Designing a minibinder against the toxin RelE

The target was the addiction module toxin RelE from Mycobacteriaceae.

Target sequence: MADRDAQPWRIELSKEVDQWLDTLPLKAKAQAVRALDLLSERGTELGMPHSRKLADRLWELRFRCERVNQRITSTVEPKRRIITLTTFGKQRNNKRKEVQRARNVLRRHRGDSR

Starting binder: MSEDERRLFEEFREEFGEPMARQAVRDYRLAARFLNRRAGRLSEEELRRIREGQKRYAAENGELDLEAVLGIFQDVAQ

A model of the two together, with the target as the first chain:
């Protein structure tokens, strides 16, 4: 159970996630903001169905965005930071491609952070 | 709580009561966190317009919701 007095996780939006969020109609934007807020409140304690580990240091936040099953991928950093990476709408056969894309973005992020 | 949030809370509490004031601050906080991409703080005029927009919506609808507050932020912050 999350302690309400605990400091929330800091969510840093990647350029991709930030630009995607900016394009959403207000109803969808509110759904996305609520999902990000849940991630900020729960952090690594957030589990299925809202969050899933995809690979080493790679997580996906799962939520409904109007009629789309949306995903935002992220990685955990020190000092209670969560860095978003990519976002995509789930389709029947796009998960492998999107997981690989997120891994590539994560690699770039870690290289820049050195 | 920031000074901006405290002012919003007190103005809402006085006019609409504490439950509505808590909602107003929560919605403001979420919108500011995820939609305010500028490095600096909102100007005093922008803050005033947001507070007035939230109060106007509440007066007209008897409730608040996050979708409305996000719309107010977009209109004010461009």
């Amino acid at each position: 159970m999350a302690d309400r007095d605990a400091q929330p996780w800091r969510i840093e939006l990647s350029k991709e996630v930030d630009q995607w969020l900016d394009t959403l109609p207000l109803k969808a934007k509110a759904q996305a903001v609520r999902a990000l807020d849940l991630l900020s409140e729960r952090g690594t304690e957030l589990g299925m169905p809202h969050s899933r580990k995809l690979a080493d240091r790679l997580w996906e936040l799962r939520f409904r965005c109007e009629r789309v099953n949306q995903r935002i991928t992220s990685t955990v950093e020190p000092k209670r930071r969560i860095i978003t990476l990519t976002t995509f709408g789930k389709q029947r056969n796009n998960k492998r491609k999107e997981v690989q894309r997120a891994r590539n973005v994560l690699r770039r992020h870690r290289g820049d952070s050195r | 709580m920031s000074e901006d949030e405290r002012r919003l809370f007190e103005e809402f509490r006085e006019e609409f009561g504490e439950p509505m004031a808590r909602q107003a601050v929560r919605d403001y906080r979420l919108a500011a966190r995820f939609l305010n991409r500028r490095a600096g703080r909102l100007s005093e005029e922008e803050l005033r317009r947001i507070r007035e927009g939230q109060k106007r919506y509440a007066a007209e609808n008897g409730e608040l919701d996050l979708e409305a507050v996000l719309g107010i932020f977009q209109d004010v912050a461009q």

All structures and outcomes here came from computational prediction, not from experiment.

The first variant, Gly71Phe + Gln74Asp, was predicted to be strongly affinity-reducing relative to the starting binder, which served as the template. On the binder's fourth helix, Phe71 packed against target Leu26, which glycine had only grazed. Asp74 traded the glutamine's hydrogen bond and packing with target Lys29 for a salt bridge, but also lay near target Asp22. Repulsion between those carboxylates may have outweighed the gains, and binder Arg37 also stopped packing on Asp22.

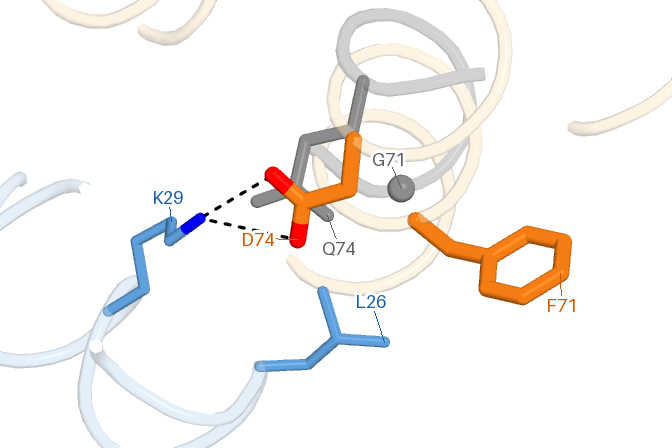
Gln74Asp and Gly71Phe beside target Leu26 and Lys29, with old side chains in gray, new ones in orange and target residues in blue. The close-ups each come from a single predicted structure, whose polar contacts are dashed; the text follows the consensus of the predictions, so the two can differ.

With Arg37Asn + Gly71Lys, the prediction was looser binding. Arg37, on the binder's second helix, had formed salt bridges with target Asp18 and Asp22, whereas the short, neutral asparagine only brushed Asp18. Lys71 packed on target Leu26, but binder Gln74 lost its hydrogen bond to target Lys29. Leaving the acidic patch without a positive partner was a likely cost.

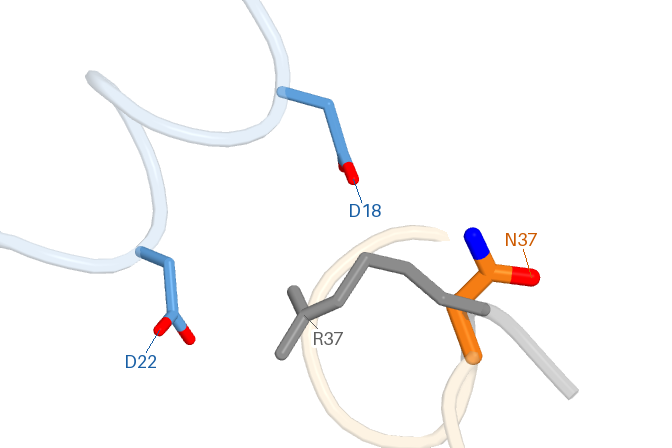
Arg37Asn with target Asp18 and Asp22.

Leu35Ile + Leu66Asn + Glu67Asp sharply reduced predicted binding, and the binder could no longer be placed reliably. In the template, Leu35 had rested on target Lys29, Leu66 on target Ala30 and Val33, and Glu67 on target Leu26 and Lys27. Asparagine would be a poor match for the nonpolar Ala30 and Val33, and aspartate has less reach than glutamate, though neither effect was isolated.

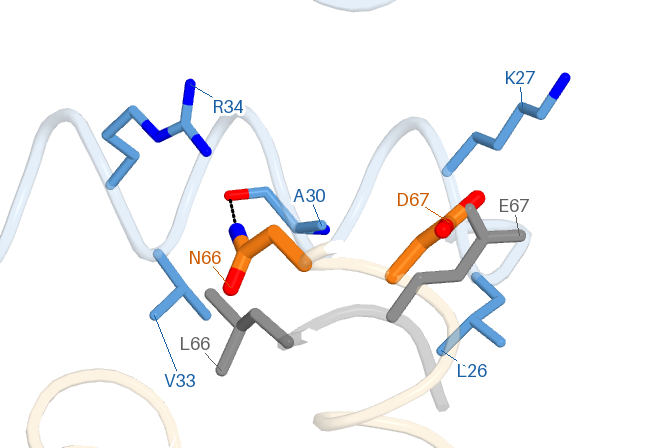
Glu67Asp and Leu66Asn with target Leu26, Lys27, Ala30, Val33 and Arg34.

Following Arg26Lys + Arg33Leu + Phe34Trp + Gly71Trp, the modelled complex was much less stable. Binder Phe34 had occupied a hydrophobic patch of target Ile11, Leu13, Val33 and Leu36, and the larger tryptophan lost Ile11. Leu33 could not keep the arginine's hydrogen bond to target Ser40, and binder position 26 made no lasting contact either way. Trp71 reached target Leu26, but again binder Arg37 lost its packing on target Asp22, and binder Gln74 its hydrogen bond.

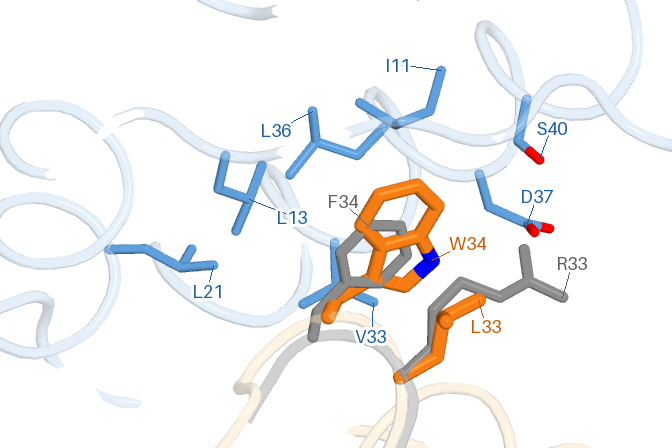
Phe34Trp and Arg33Leu with target Ile11, Leu13, Val33, Leu36 and Ser40.

The sequence containing Leu35His + Arg37Glu was predicted to bind far more loosely, with no dependable binding position. Glutamate would put a negative charge where the arginine had paired with target Asp18 and Asp22, so repulsion was a natural suspect. Histidine also replaced the leucine that had lain against target Lys29.

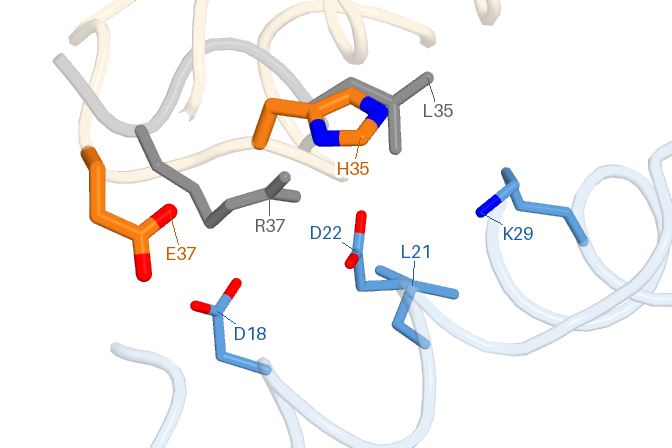
Arg37Glu and Leu35His laid onto the template's pose, with target Asp18, Leu21, Asp22 and Lys29.

Leu66Thr + Leu70Pro + Gln74Asn was classed as strongly affinity-reducing in the prediction, which left the docking uncertain. These fourth-helix positions had together covered target Lys29, Ala30 and Val33. Proline lacks the backbone NH that a helix needs and may have bent this one, while threonine and asparagine both offered less reach than the residues they replaced.

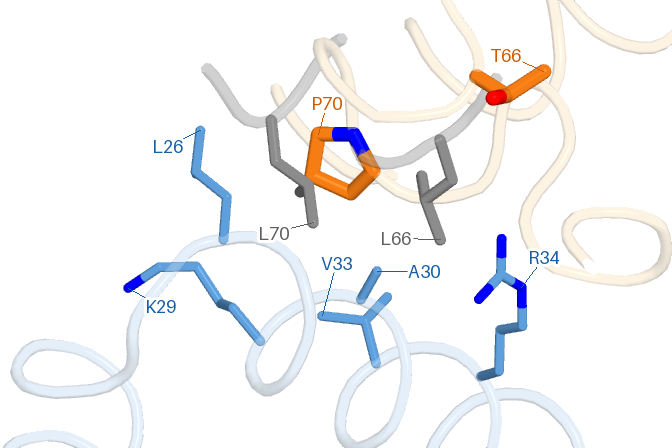
Leu70Pro and Leu66Thr laid onto the template's pose, with target Lys29, Ala30 and Val33.

Introducing Phe34Leu + Leu35Ile + Leu70Trp gave much looser predicted binding and no trustworthy arrangement of the chains. All three mutations kept hydrophobic character, so shape was probably the issue. Leucine may have underfilled the patch around target Ile11 and Leu13, and tryptophan may have been too bulky against target Lys29 and Ala30.

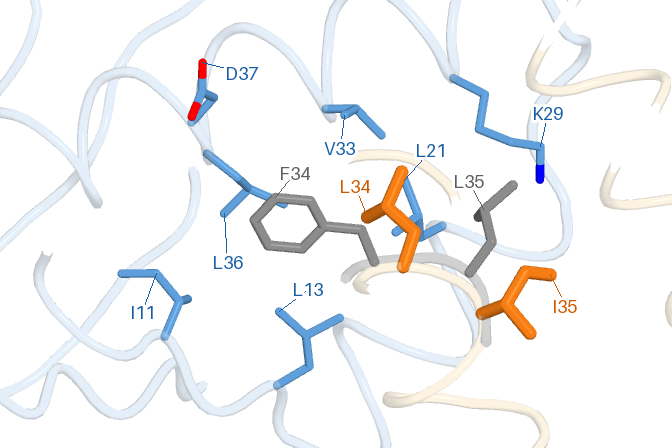
Phe34Leu and Leu35Ile laid onto the template's pose, with target Ile11, Leu13, Lys29, Val33 and Leu36.

Leu30Tyr + Gln74Tyr cut predicted binding severely. Binder Leu30 had packed on target Val33 and Asp37, and binder Gln74 had hydrogen-bonded to target Lys29. Large rings might have crowded either site, but the binder's placement was too uncertain to tell.

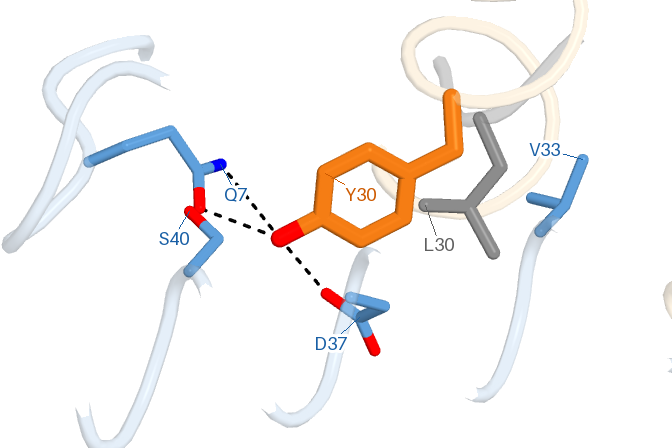
Leu30Tyr with target Gln7, Val33, Asp37 and Ser40.

After Arg26Phe + Leu30Asn + Leu35Met + Gln74Glu, the computed complex was far less stable. The binder shifted, with Asn30 keeping target Asp37 but losing Val33, and Met35 only skimming target Leu21, Asp22 and Lys29. Binder Phe26 found no partner, and Arg37 lost its packing on target Asp22. Glu74 formed a salt bridge with target Lys29, which apparently could not make up for the poorer packing.

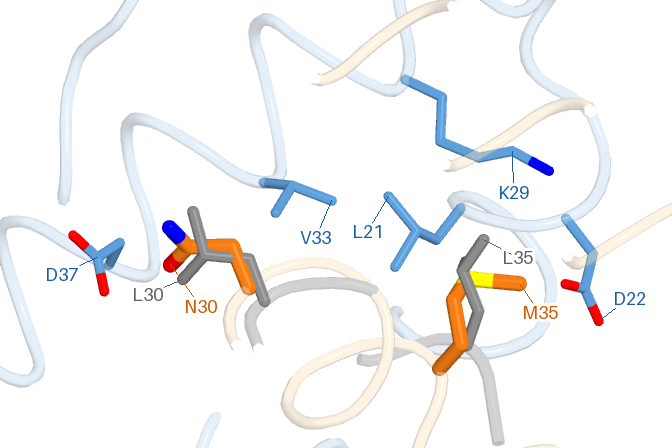
Leu35Met and Leu30Asn with target Leu21, Asp22, Lys29, Val33 and Asp37.

The variant carrying Phe34Tyr + Gly53Ala was predicted to bind more tightly and became the template. Tyr34 covered the same target residues as phenylalanine had, Ile11, Leu13, Val33 and Leu36, so the contacts did not explain the gain. Ala53, in the binder's third helix, made no lasting contact with the target. Alanine favors a helix more than glycine does and may have steadied the fold, but the mutations were not tested separately.

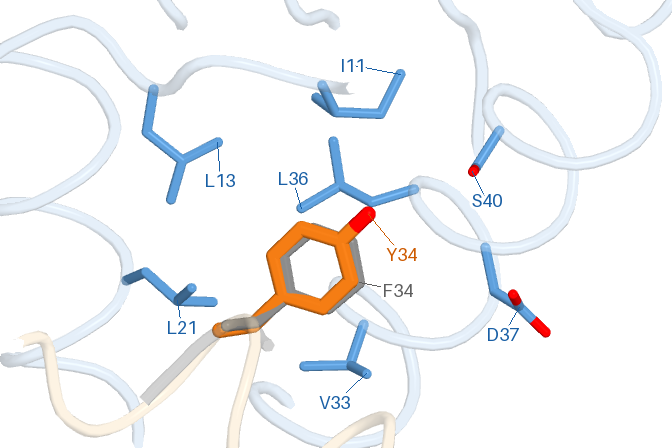
Phe34Tyr with target Ile11, Leu13, Val33 and Leu36.

For Ser2Thr + Leu30Lys + Leu35Tyr + Gln74Glu, the prediction was a large loss of affinity. The binder moved, and its Tyr34 left target Leu13 and Leu36 while picking up Lys29. Binder Lys30 lost target Val33, Tyr35 only grazed target Lys29, and Thr2 stayed out of contact. There were gains: Glu74 paired with target Lys29 and packed on Leu26, binder Arg33 paired with target Asp37, and binder Arg37 hydrogen-bonded to the backbone of target Ile11. These seemed a poor exchange for coverage of the hydrophobic patch.

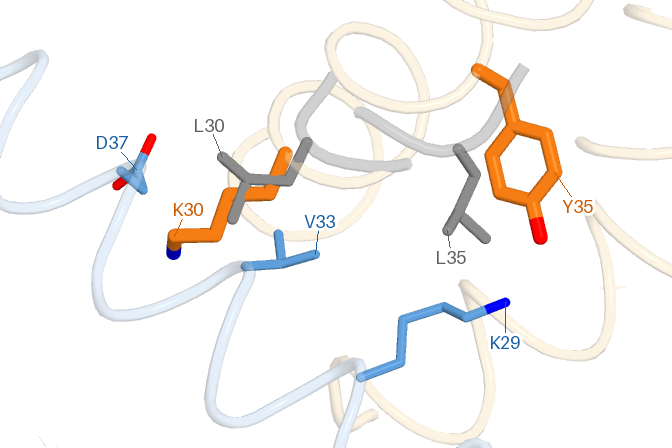
Leu30Lys and Leu35Tyr with target Lys29, Val33 and Asp37.

With Tyr34Phe + Arg37Trp + Arg38Lys + Gln54Met, predicted binding tightened, and all four mutations passed into the template. The binder shifted and its second helix redistributed its roles. Trp37 gave up the arginine's salt bridge to target Asp18 and lay on target Ile11, Leu13, Leu36 and Asp37, while Phe34 moved over to target Leu21 and Lys29, keeping Val33. Lys38 paired with target Asp18 and Asp22, where Arg38 had made no lasting contact. Met54 did not engage the target.

Binder Arg33 also gained salt bridges to target Asp37 and Glu41, and Leu70 reached target Val33, although Leu30 lost Val33 and Leu35 lost target Lys29. The likely lesson was that position 37 could give up its charge when a neighbor took over the acidic patch, allowing a second ring onto the hydrophobic surface.

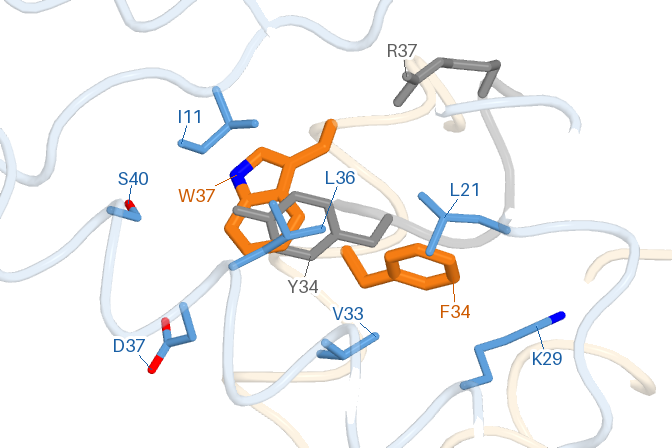
Tyr34Phe and Arg37Trp with target Ile11, Leu21, Lys29, Val33, Leu36 and Asp37.

Leu30Phe + Lys38Ala + Glu67Arg + Gly71Ala greatly reduced predicted binding and left no reliable pose. Ala38 could not maintain the salt bridges to target Asp18 and Asp22, and Arg67 would bring a positive charge toward target Lys27. Either could have hurt, as could the extra bulk of Phe30 beside target Asp37.

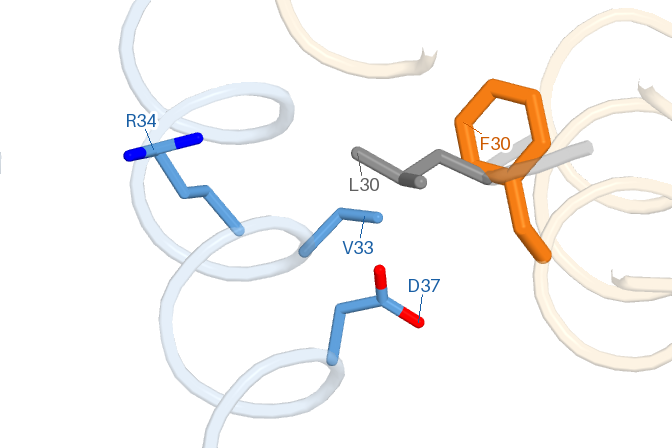
Leu30Phe with target Val33, Arg34 and Asp37.

Following Arg33Tyr + Leu66Ile + Glu67Gln + Leu70Pro, the modelled complex was much less stable. The binder adopted a different pose in which none of the mutated residues held on to the target. Gone were the salt bridges from binder Arg33 to target Asp37 and Glu41, and the packing of the fourth-helix positions from target Leu26 to Arg34. Proline may again have distorted that helix.

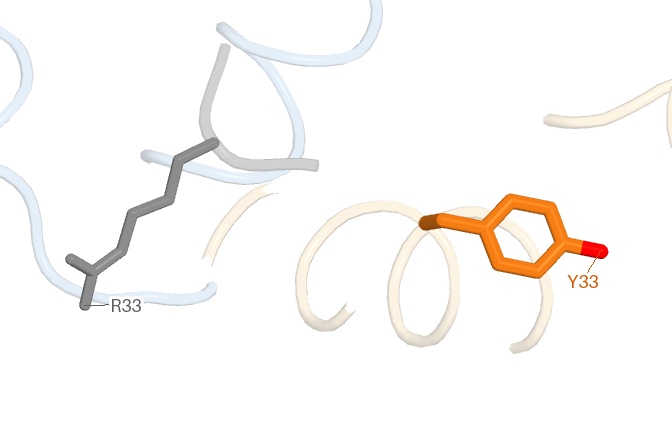
Arg33Tyr, with the template binder laid onto the new pose and no target residue near enough to draw.

The sequence containing Phe34Tyr + Ala39Gly + Asn61His was predicted to bind more tightly and was carried forward as the template. Tyr34 kept the ring's contacts with target Leu21, Lys29 and Val33, while Gly39, in a binder loop, and His61, in the third helix, had no lasting target contacts. Binder Lys38 gained a hydrogen bond to the backbone of target Asp18. A more flexible neighbor at 39 might have helped the lysine settle, but no single mutation could be credited.

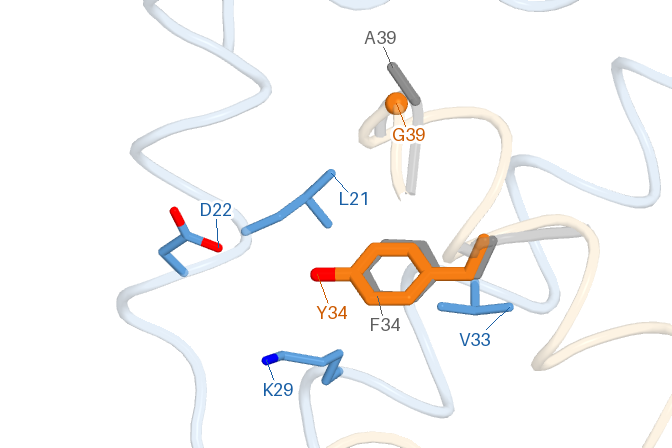
Phe34Tyr and Ala39Gly with target Leu21, Asp22, Lys29 and Val33.

Arg33Tyr + Lys38Leu came out as strongly affinity-reducing in the prediction. It removed the binder's salt bridges to both acidic patches, target Asp37 and Glu41 on one side and Asp18 and Asp22 on the other. Tyr33 hydrogen-bonded to the backbone of target Ile11, and Leu38 lost contact. As the binder slid, its Trp37 left target Ile11 and Leu36, and Tyr34 exchanged target Lys29 for Leu13. New contacts from binder Arg26 to target Asp37 and binder Leu30 to target Val33 did not compensate, suggesting that the lost charges had held the rings in register.

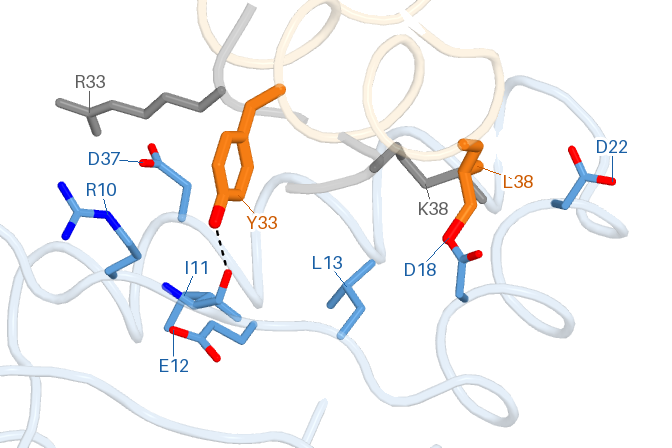
Arg33Tyr and Lys38Leu with target Ile11, Leu13, Asp18, Asp22 and Asp37.

Introducing Leu30His + Lys38Leu gave far looser predicted binding. His30 actually added a hydrogen bond to target Asp37 and packing on target Arg34. Leu38, however, only brushed target Leu13 and Asp18, without the lysine's salt bridges or backbone hydrogen bond. Binder Tyr34 also lost target Leu21, and binder Leu66 lost target Val33. With Arg33 still present, this pointed toward the importance of Lys38, although the histidine could have contributed.

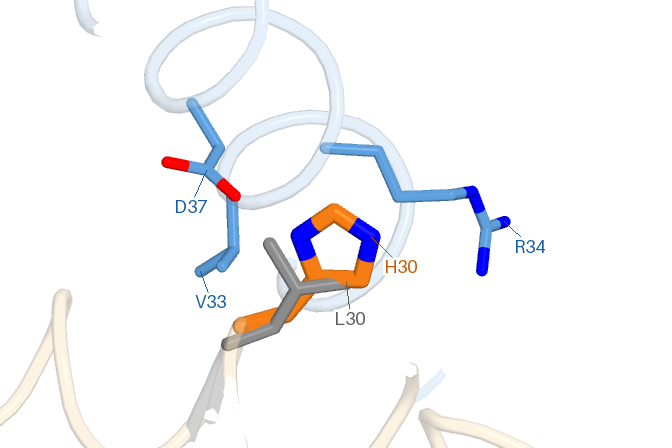
Leu30His with target Val33, Arg34 and Asp37.

Leu30Ile + Leu70Glu + Gln74Asp reduced predicted binding drastically, and no convincing docking emerged. Acids near target Lys29 might look attractive, but binder Leu70 had also covered target Ala30 and Val33, where burying a carboxylate would be costly. Asp74 replaced the hydrogen-bonding glutamine, and the beta-branched Ile30 may have sat differently against target Asp37.

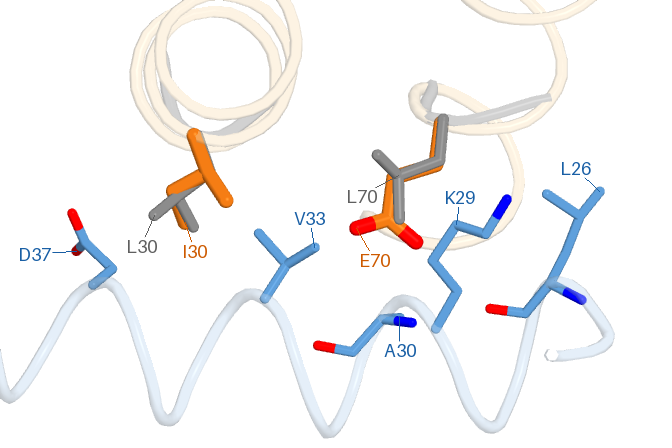
Leu70Glu and Leu30Ile laid onto the template's pose, with target Lys29, Ala30, Val33 and Asp37.

After Arg29Asn + Arg33Tyr, the computed complex was less stable. Binder position 29 made no lasting contact before or after, whereas Tyr33 again exchanged the salt bridges to target Asp37 and Glu41 for a hydrogen bond to the backbone of target Ile11. Binder Leu70 also lost target Val33, and Gln74 its hydrogen bond to target Lys29. Losing the charge at 33 was the more probable cause.

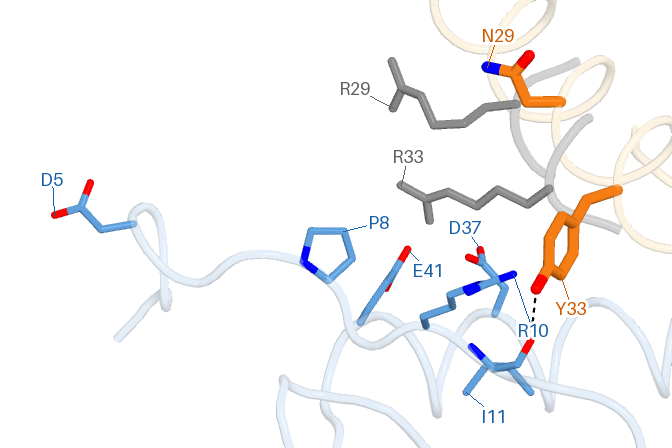
Arg33Tyr and Arg29Asn with target Pro8, Ile11, Asp37 and Glu41.

The best design overall was the template reached with Phe34Tyr + Ala39Gly + Asn61His. It differed from the starting binder by Phe34Tyr + Arg37Trp + Arg38Lys + Ala39Gly + Gly53Ala + Gln54Met + Asn61His, and was predicted to bind far better, with a confidently modelled interface.

Final binder: MSEDERRLFEEFREEFGEPMARQAVRDYRLAARYLNWKGGRLSEEELRRIREAMKRYAAEHGELDLEAVLGIFQDVAQ

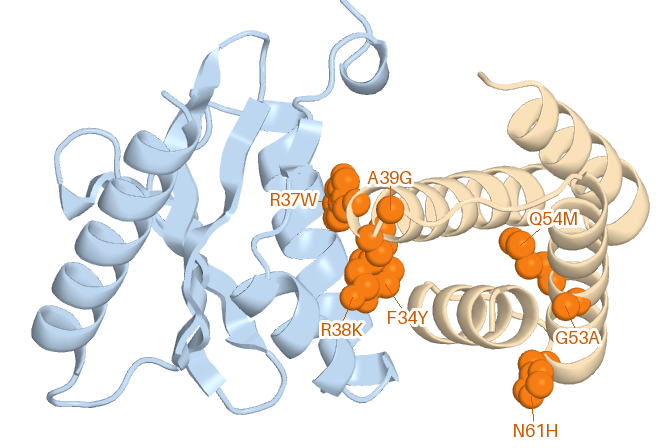
The final complex, with the target in pale blue, the binder in pale orange and side chains that differ from the start as orange spheres.

The predictions favored a second helix presenting aromatic rings flanked by positive charges. Binder Trp37 covered target Ile11, Leu13 and Leu36, and tyrosine or phenylalanine at binder position 34 covered target Leu21, Lys29 and Val33. Binder Lys38 answered target Asp18 and Asp22, binder Arg33 answered target Asp37 and Glu41, and binder Leu30 rested on target Asp37. On the fourth helix, the favored set was Leu66 and Leu70 over target Ala30 and Val33, Glu67 against target Leu26 and Lys27, and a neutral Gln74 hydrogen-bonding to target Lys29.

Because mutations always came in groups, the cautions were inferences too. The predictions argued against leaving either acidic patch without a positive partner, putting proline or polar residues in place of the fourth-helix leucines, placing an acid at binder position 74, or enlarging position 71 to reach target Leu26. No variant replacing binder Leu30 or Leu35 improved on its template. Above all, they favored keeping the hydrophobic surface covered and both acidic patches paired at the same time.